Nanobody side chains at a mixed aromatic and charged protein surface

The site on this VOC domain-containing protein posed a mixed chemical problem. A loop offered tryptophan and proline rings for nonpolar packing, while nearby strands carried both positive and negative charges. All structures were modelled, and each statement about binding is a prediction drawn from those models rather than a measurement.

Target sequence: MIKFAYTILYVQNVTKTVDFYEKAFGFTRKFIAPGNDYAELLVGETTLSFAAVALAKTNLKNGFIESNLEDKPFGIEIGFTTDNVIETIATAEKAGALIVENPKTKPWGQTVAYLRDPDGFLIEICTPMN

Starting nanobody: QVQLQESGGGLVQPGGSLRLSCSASGSSLPLNLMGWYRQALGKQRELVANILIGGITKYIDSVKGRFTISRDNAKNMVYLQMNSLKPEDTAVYFCNAYLVEGESHFGAHEYWGQGTQVTVSS

Residues are numbered sequentially along each chain, without an antibody numbering scheme. Initially, the nanobody surrounded target W108 with L33 in CDR1, L52 in CDR2, and Y98, V100, H105 and A108 in CDR3. All mutations below belong to the nanobody, and each candidate was built from and compared with the best design so far.

The Y98R+S104R substitutions greatly reduced predicted affinity. Y98 had rested against target P107 and W108, while S104 had only grazed target Q110. No reliable pose emerged, so the loss of aromatic packing was only a possible cause.

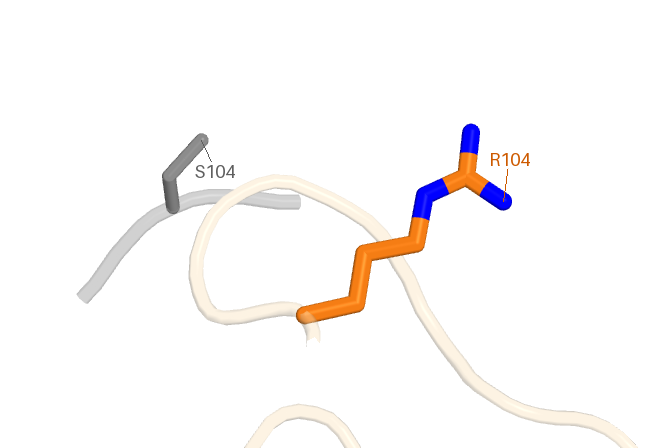
S104R is overlaid on the earlier pose with no target residue near enough to draw; close-ups show old side chains in gray, new ones in orange and target residues in blue. These views use one predicted model apiece and draw its polar contacts as dashes; the description keeps to bonds found in a majority of the models.

For the G102R variant, predicted binding strength shrank sharply. This CDR3 glycine had only brushed target M129, and the variant could not be placed with confidence. The loop may have needed glycine's small size or backbone freedom.

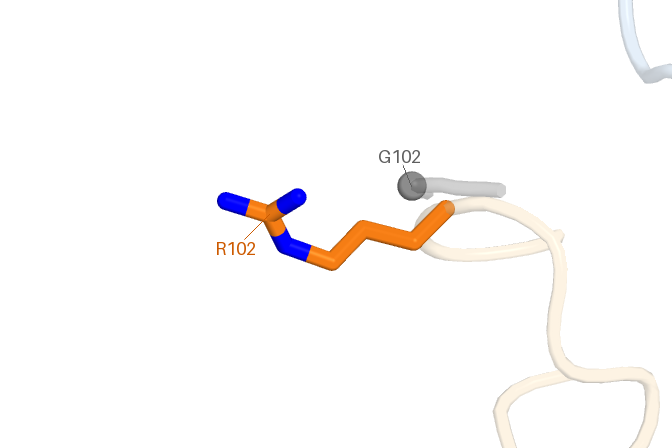
G102R is shown with no target residue near enough to draw.

Introducing I56T+H105E raised predicted binding, and both mutations were carried forward. Position 56, in CDR2, had no stable target contact before or after. Like the histidine, E105 packed against target W108 and V112 and hydrogen-bonded to Y114, but it also formed a salt bridge with target K106, despite lying near the like-charged E124. Nanobody E103 gained hydrogen bonds from its backbone to target Q110 and from its side chain to the target M129 backbone. Charge pairing plausibly helped, although neither mutation was tested alone.

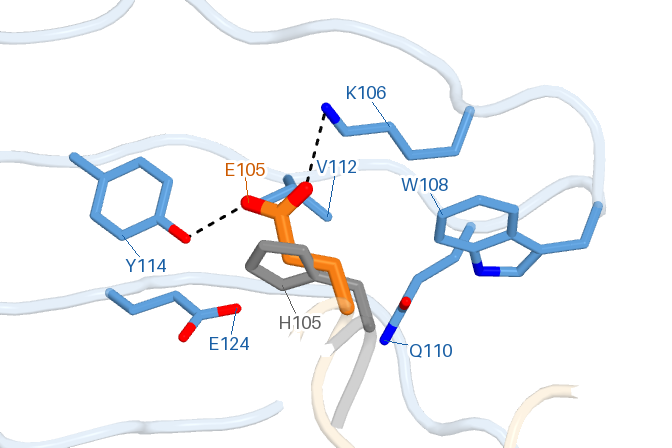
H105E is shown with target K106, W108, Q110, V112, Y114 and E124.

The predicted affinity of E105G marked a steep decline from the best design so far. No dependable pose remained. Glycine could supply none of the glutamate's charge, hydrogen bonding or packing, suggesting that this side chain anchored CDR3.

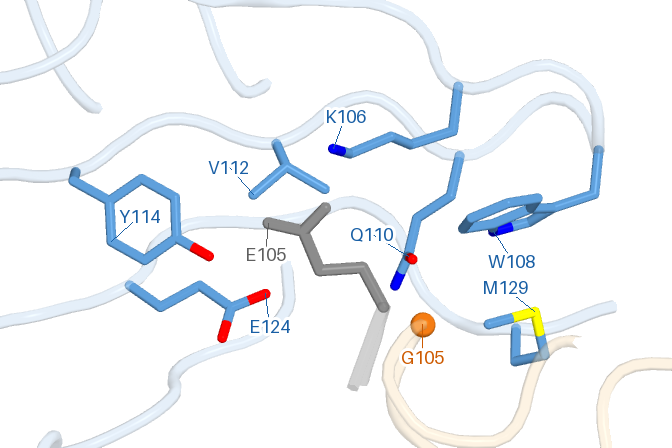
E105G is shown with target K106, W108, Q110, V112, Y114, E124 and M129.

L33R+F106M made predicted binding essentially no different, and the pair was not retained. R33 leaned on target P107 as the leucine had, presumably through its aliphatic stem. In CDR3, M106 kept the phenylalanine's faint contact with target E77 and Y114, though not with E124.

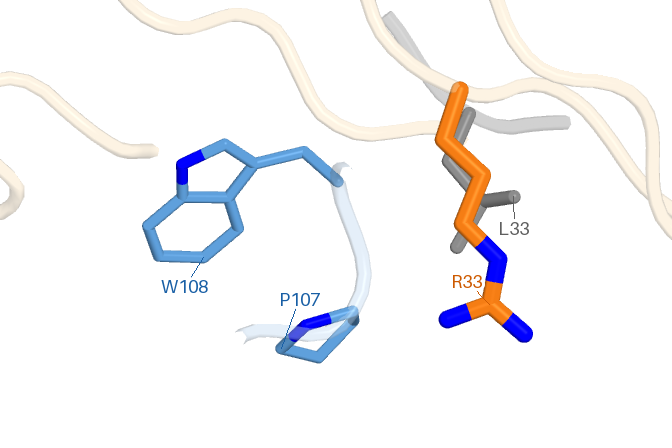
L33R is shown with target P107 and W108.

The V100M+S104N substitutions strongly reduced predicted affinity. V100 had packed against target W108 and M129, whereas S104 had lightly touched target Q110 and E124. Both replacements were larger and may have crowded the site, but the model gave no trustworthy pose to show this.

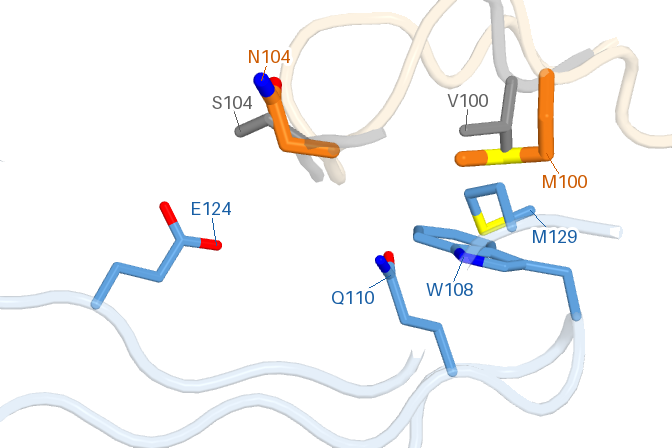
V100M+S104N is shown with target W108, Q110, E124 and M129.

For the Y98W+G102R variant, modelled binding strength fell substantially. W98 kept the tyrosine's contact with target W108 but lost P107, while R102, like the glycine, barely reached target M129. Nanobody E103 gained packing on target T81 and P128. Since G102R had been unfavorable alone, the tryptophan could not be blamed with certainty.

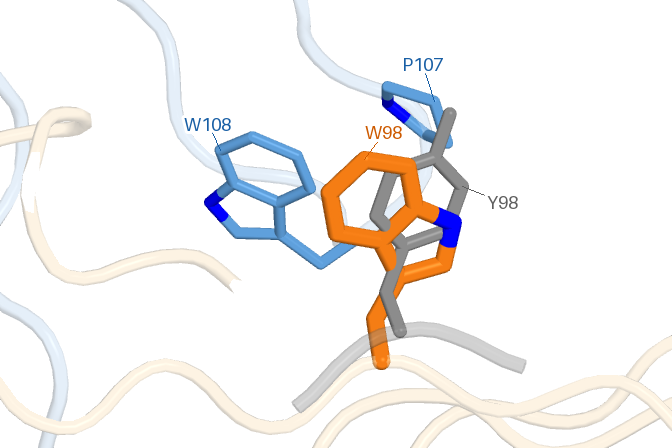
Y98W is shown with target P107 and W108.

Introducing F106I raised predicted binding, and the mutation was kept. The phenylalanine had skimmed target E77, Y114 and E124, whereas the isoleucine made no persistent target contact. Instead, nanobody S104 gained a hydrogen bond to target E124, and E103 packed on target T81. The benefit appeared indirect, perhaps because the smaller, branched side chain let CDR3 settle differently.

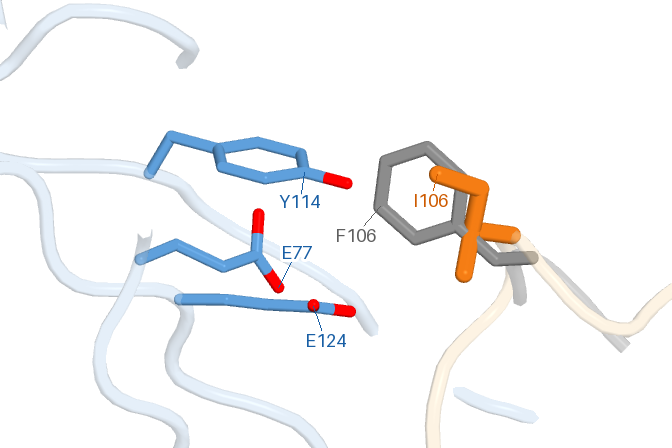
F106I is shown with target E77, Y114 and E124.

Predicted affinity for V100Y+E103N lay far below that of the best design so far. Y100 still packed on target W108 and M129, and N103 preserved the glutamate's packing on target T81 and its hydrogen bonds to Q110 and M129. The contacts therefore did not explain the decline.

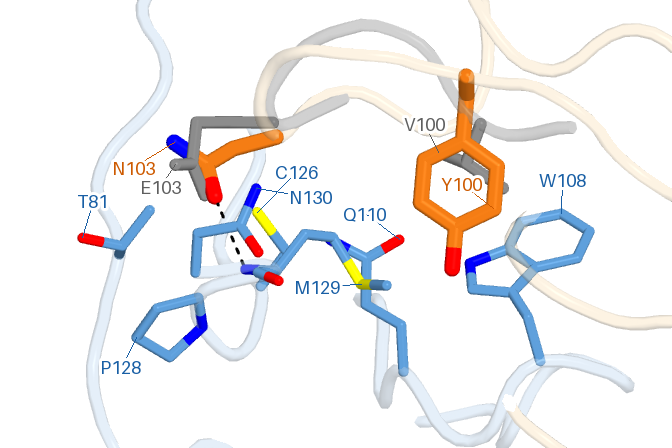
V100Y+E103N is shown with target T81, W108, Q110, C126, P128, M129 and N130.

L52K+V100F made predicted binding much weaker. K52 gave up the leucine's packing on target W108 and only grazed N130, while nanobody L33 lost target P107. F100 retained the valine's partners, target W108 and M129. A charged lysine probably suited the tryptophan's surroundings poorly, though the bulkier ring at 100 may also have contributed.

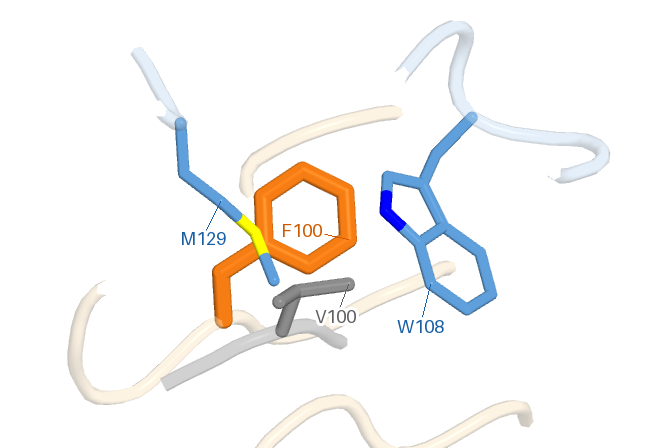
V100F is shown with target W108 and M129.

The L52W+Y98L substitutions markedly reduced predicted affinity. Both original residues had touched target W108, with Y98 also meeting P107, and the candidate had no credible pose. Added bulk on one side and a lost aromatic ring on the other could each have spoiled the fit.

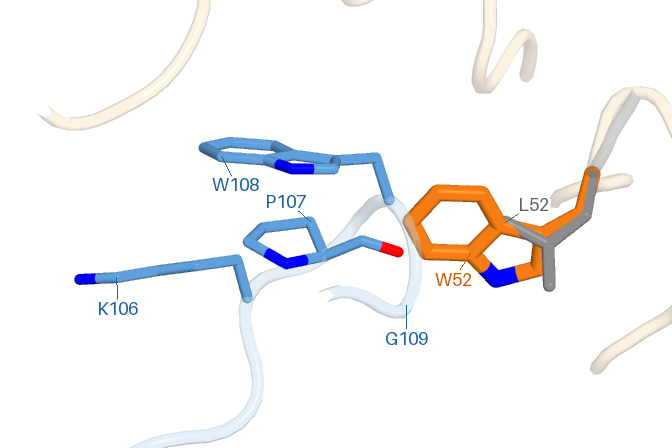
L52W is overlaid on the earlier pose with target K106, P107, W108 and G109.

For the L33A+L52T variant, predicted binding strength grew, and both mutations were adopted. A33 touched target P107 and W108, where the leucine had by then reached only P107, and T52 maintained the packing on W108. Nanobody N50 gained a hydrogen bond to the target P107 backbone, although E103 lost target T81. Together, the smaller side chains may have let the target loop approach more closely.

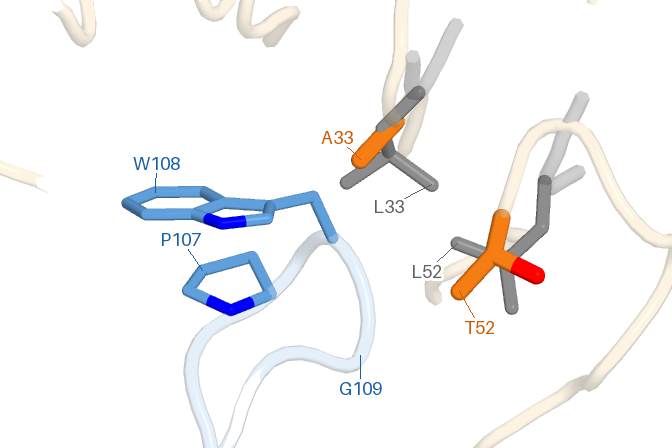
L33A+L52T is shown with target P107, W108 and G109.

Introducing T52L+E105Q lowered predicted binding considerably. The restored leucine still met target W108, but nanobody A33 lost target P107. Q105 kept target V112 and the hydrogen bond to Y114, yet lost the K106 salt bridge and the packing on W108 and Y114. Nanobody E103 also lost its hydrogen bonds to target Q110 and M129. Removing the charge plausibly loosened CDR3, but its effect was not separated from that of T52L.

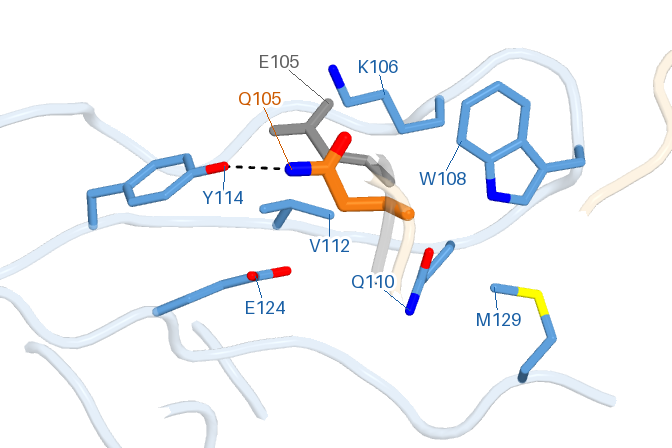
E105Q is shown with target K106, W108, Q110, V112, Y114, E124 and M129.

With V100I+G102N, expected affinity dropped far below that of the best design so far. I100 still packed on target W108 and M129, and N102 touched M129 as faintly as the glycine had. Nanobody A33 lost target P107, hinting that added volume in CDR3 had shifted the fit.

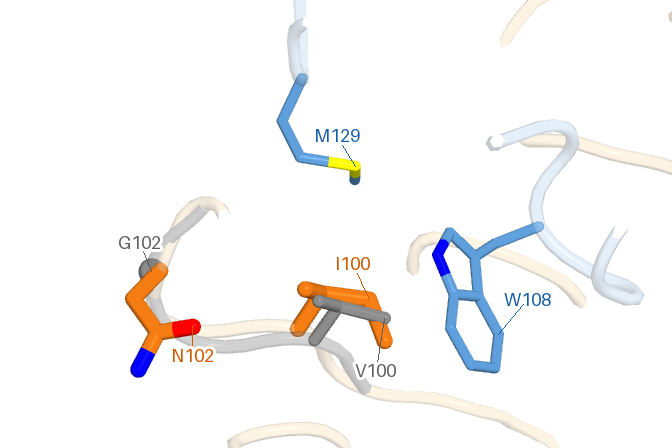
V100I+G102N is shown with target W108 and M129.

E103F made predicted binding weaker. The backbone hydrogen bond to target Q110 survived, as it required no particular side chain. The ring, however, could not hydrogen-bond to the target M129 backbone, and packing on that residue also disappeared, suggesting that a polar group suited this position better.

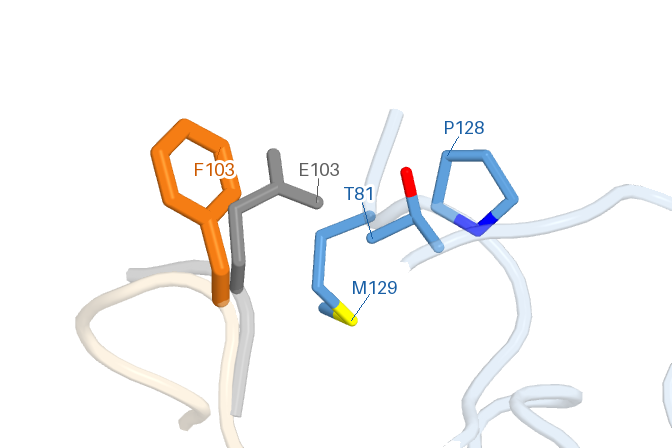
E103F is shown with target T81, P128 and M129.

The T52L+E105H substitutions greatly reduced predicted affinity. L52 retained contact with target W108, and H105 packed on target K106, W108, V112 and Y114 and hydrogen-bonded to Y114, but formed no salt bridge. Nanobody A33 again lost target P107, and E103 lost its hydrogen bonds to target Q110 and M129. Packing apparently could not replace the charge, although T52L again confounded the comparison.

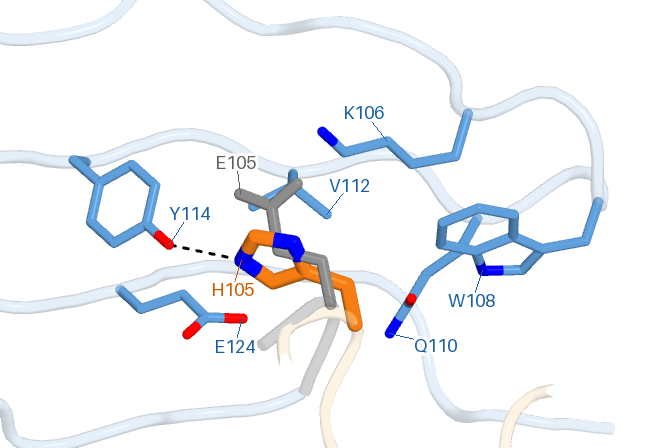
E105H is shown with target K106, W108, Q110, V112, Y114 and E124.

The best design overall carried L33A+L52T+I56T+H105E+F106I. It had a confidently modelled interface and was predicted to bind far better than the starting nanobody.

Final nanobody: QVQLQESGGGLVQPGGSLRLSCSASGSSLPLNAMGWYRQALGKQRELVANITIGGTTKYIDSVKGRFTISRDNAKNMVYLQMNSLKPEDTAVYFCNAYLVEGESEIGAHEYWGQGTQVTVSS

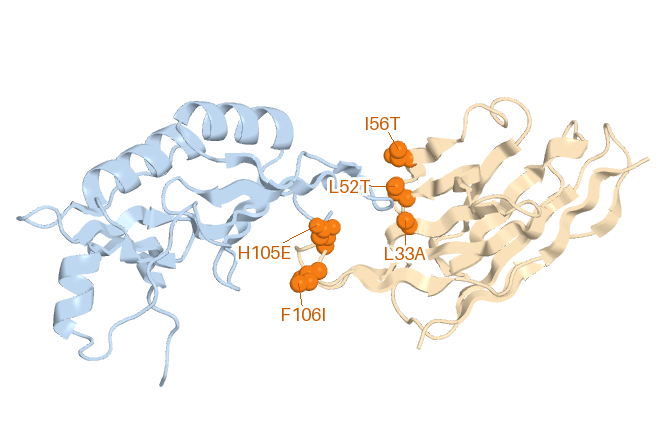
The final complex is shown with the target in pale blue, the nanobody in pale orange and side chains differing from the start as orange spheres.

The predictions favored a close fit around target P107 and W108, supplied by nanobody N32, A33, T52, Y98, V100 and A108, with N50 bonding to the target backbone. They favored small residues at 33 and 52 as a pair, and retention of tyrosine at 98 and valine at 100, although those two were only ever changed alongside other residues. On the polar side, they favored glutamate at 105 for target K106 and Y114, glutamate at 103 for the target M129 backbone, and serine at 104 for target E124, with isoleucine rather than phenylalanine at 106. The changes to avoid, on this computed evidence, were enlarging 100, 102 or 104, placing lysine or tryptophan at 52, putting phenylalanine at 103, and removing the negative charge at 105.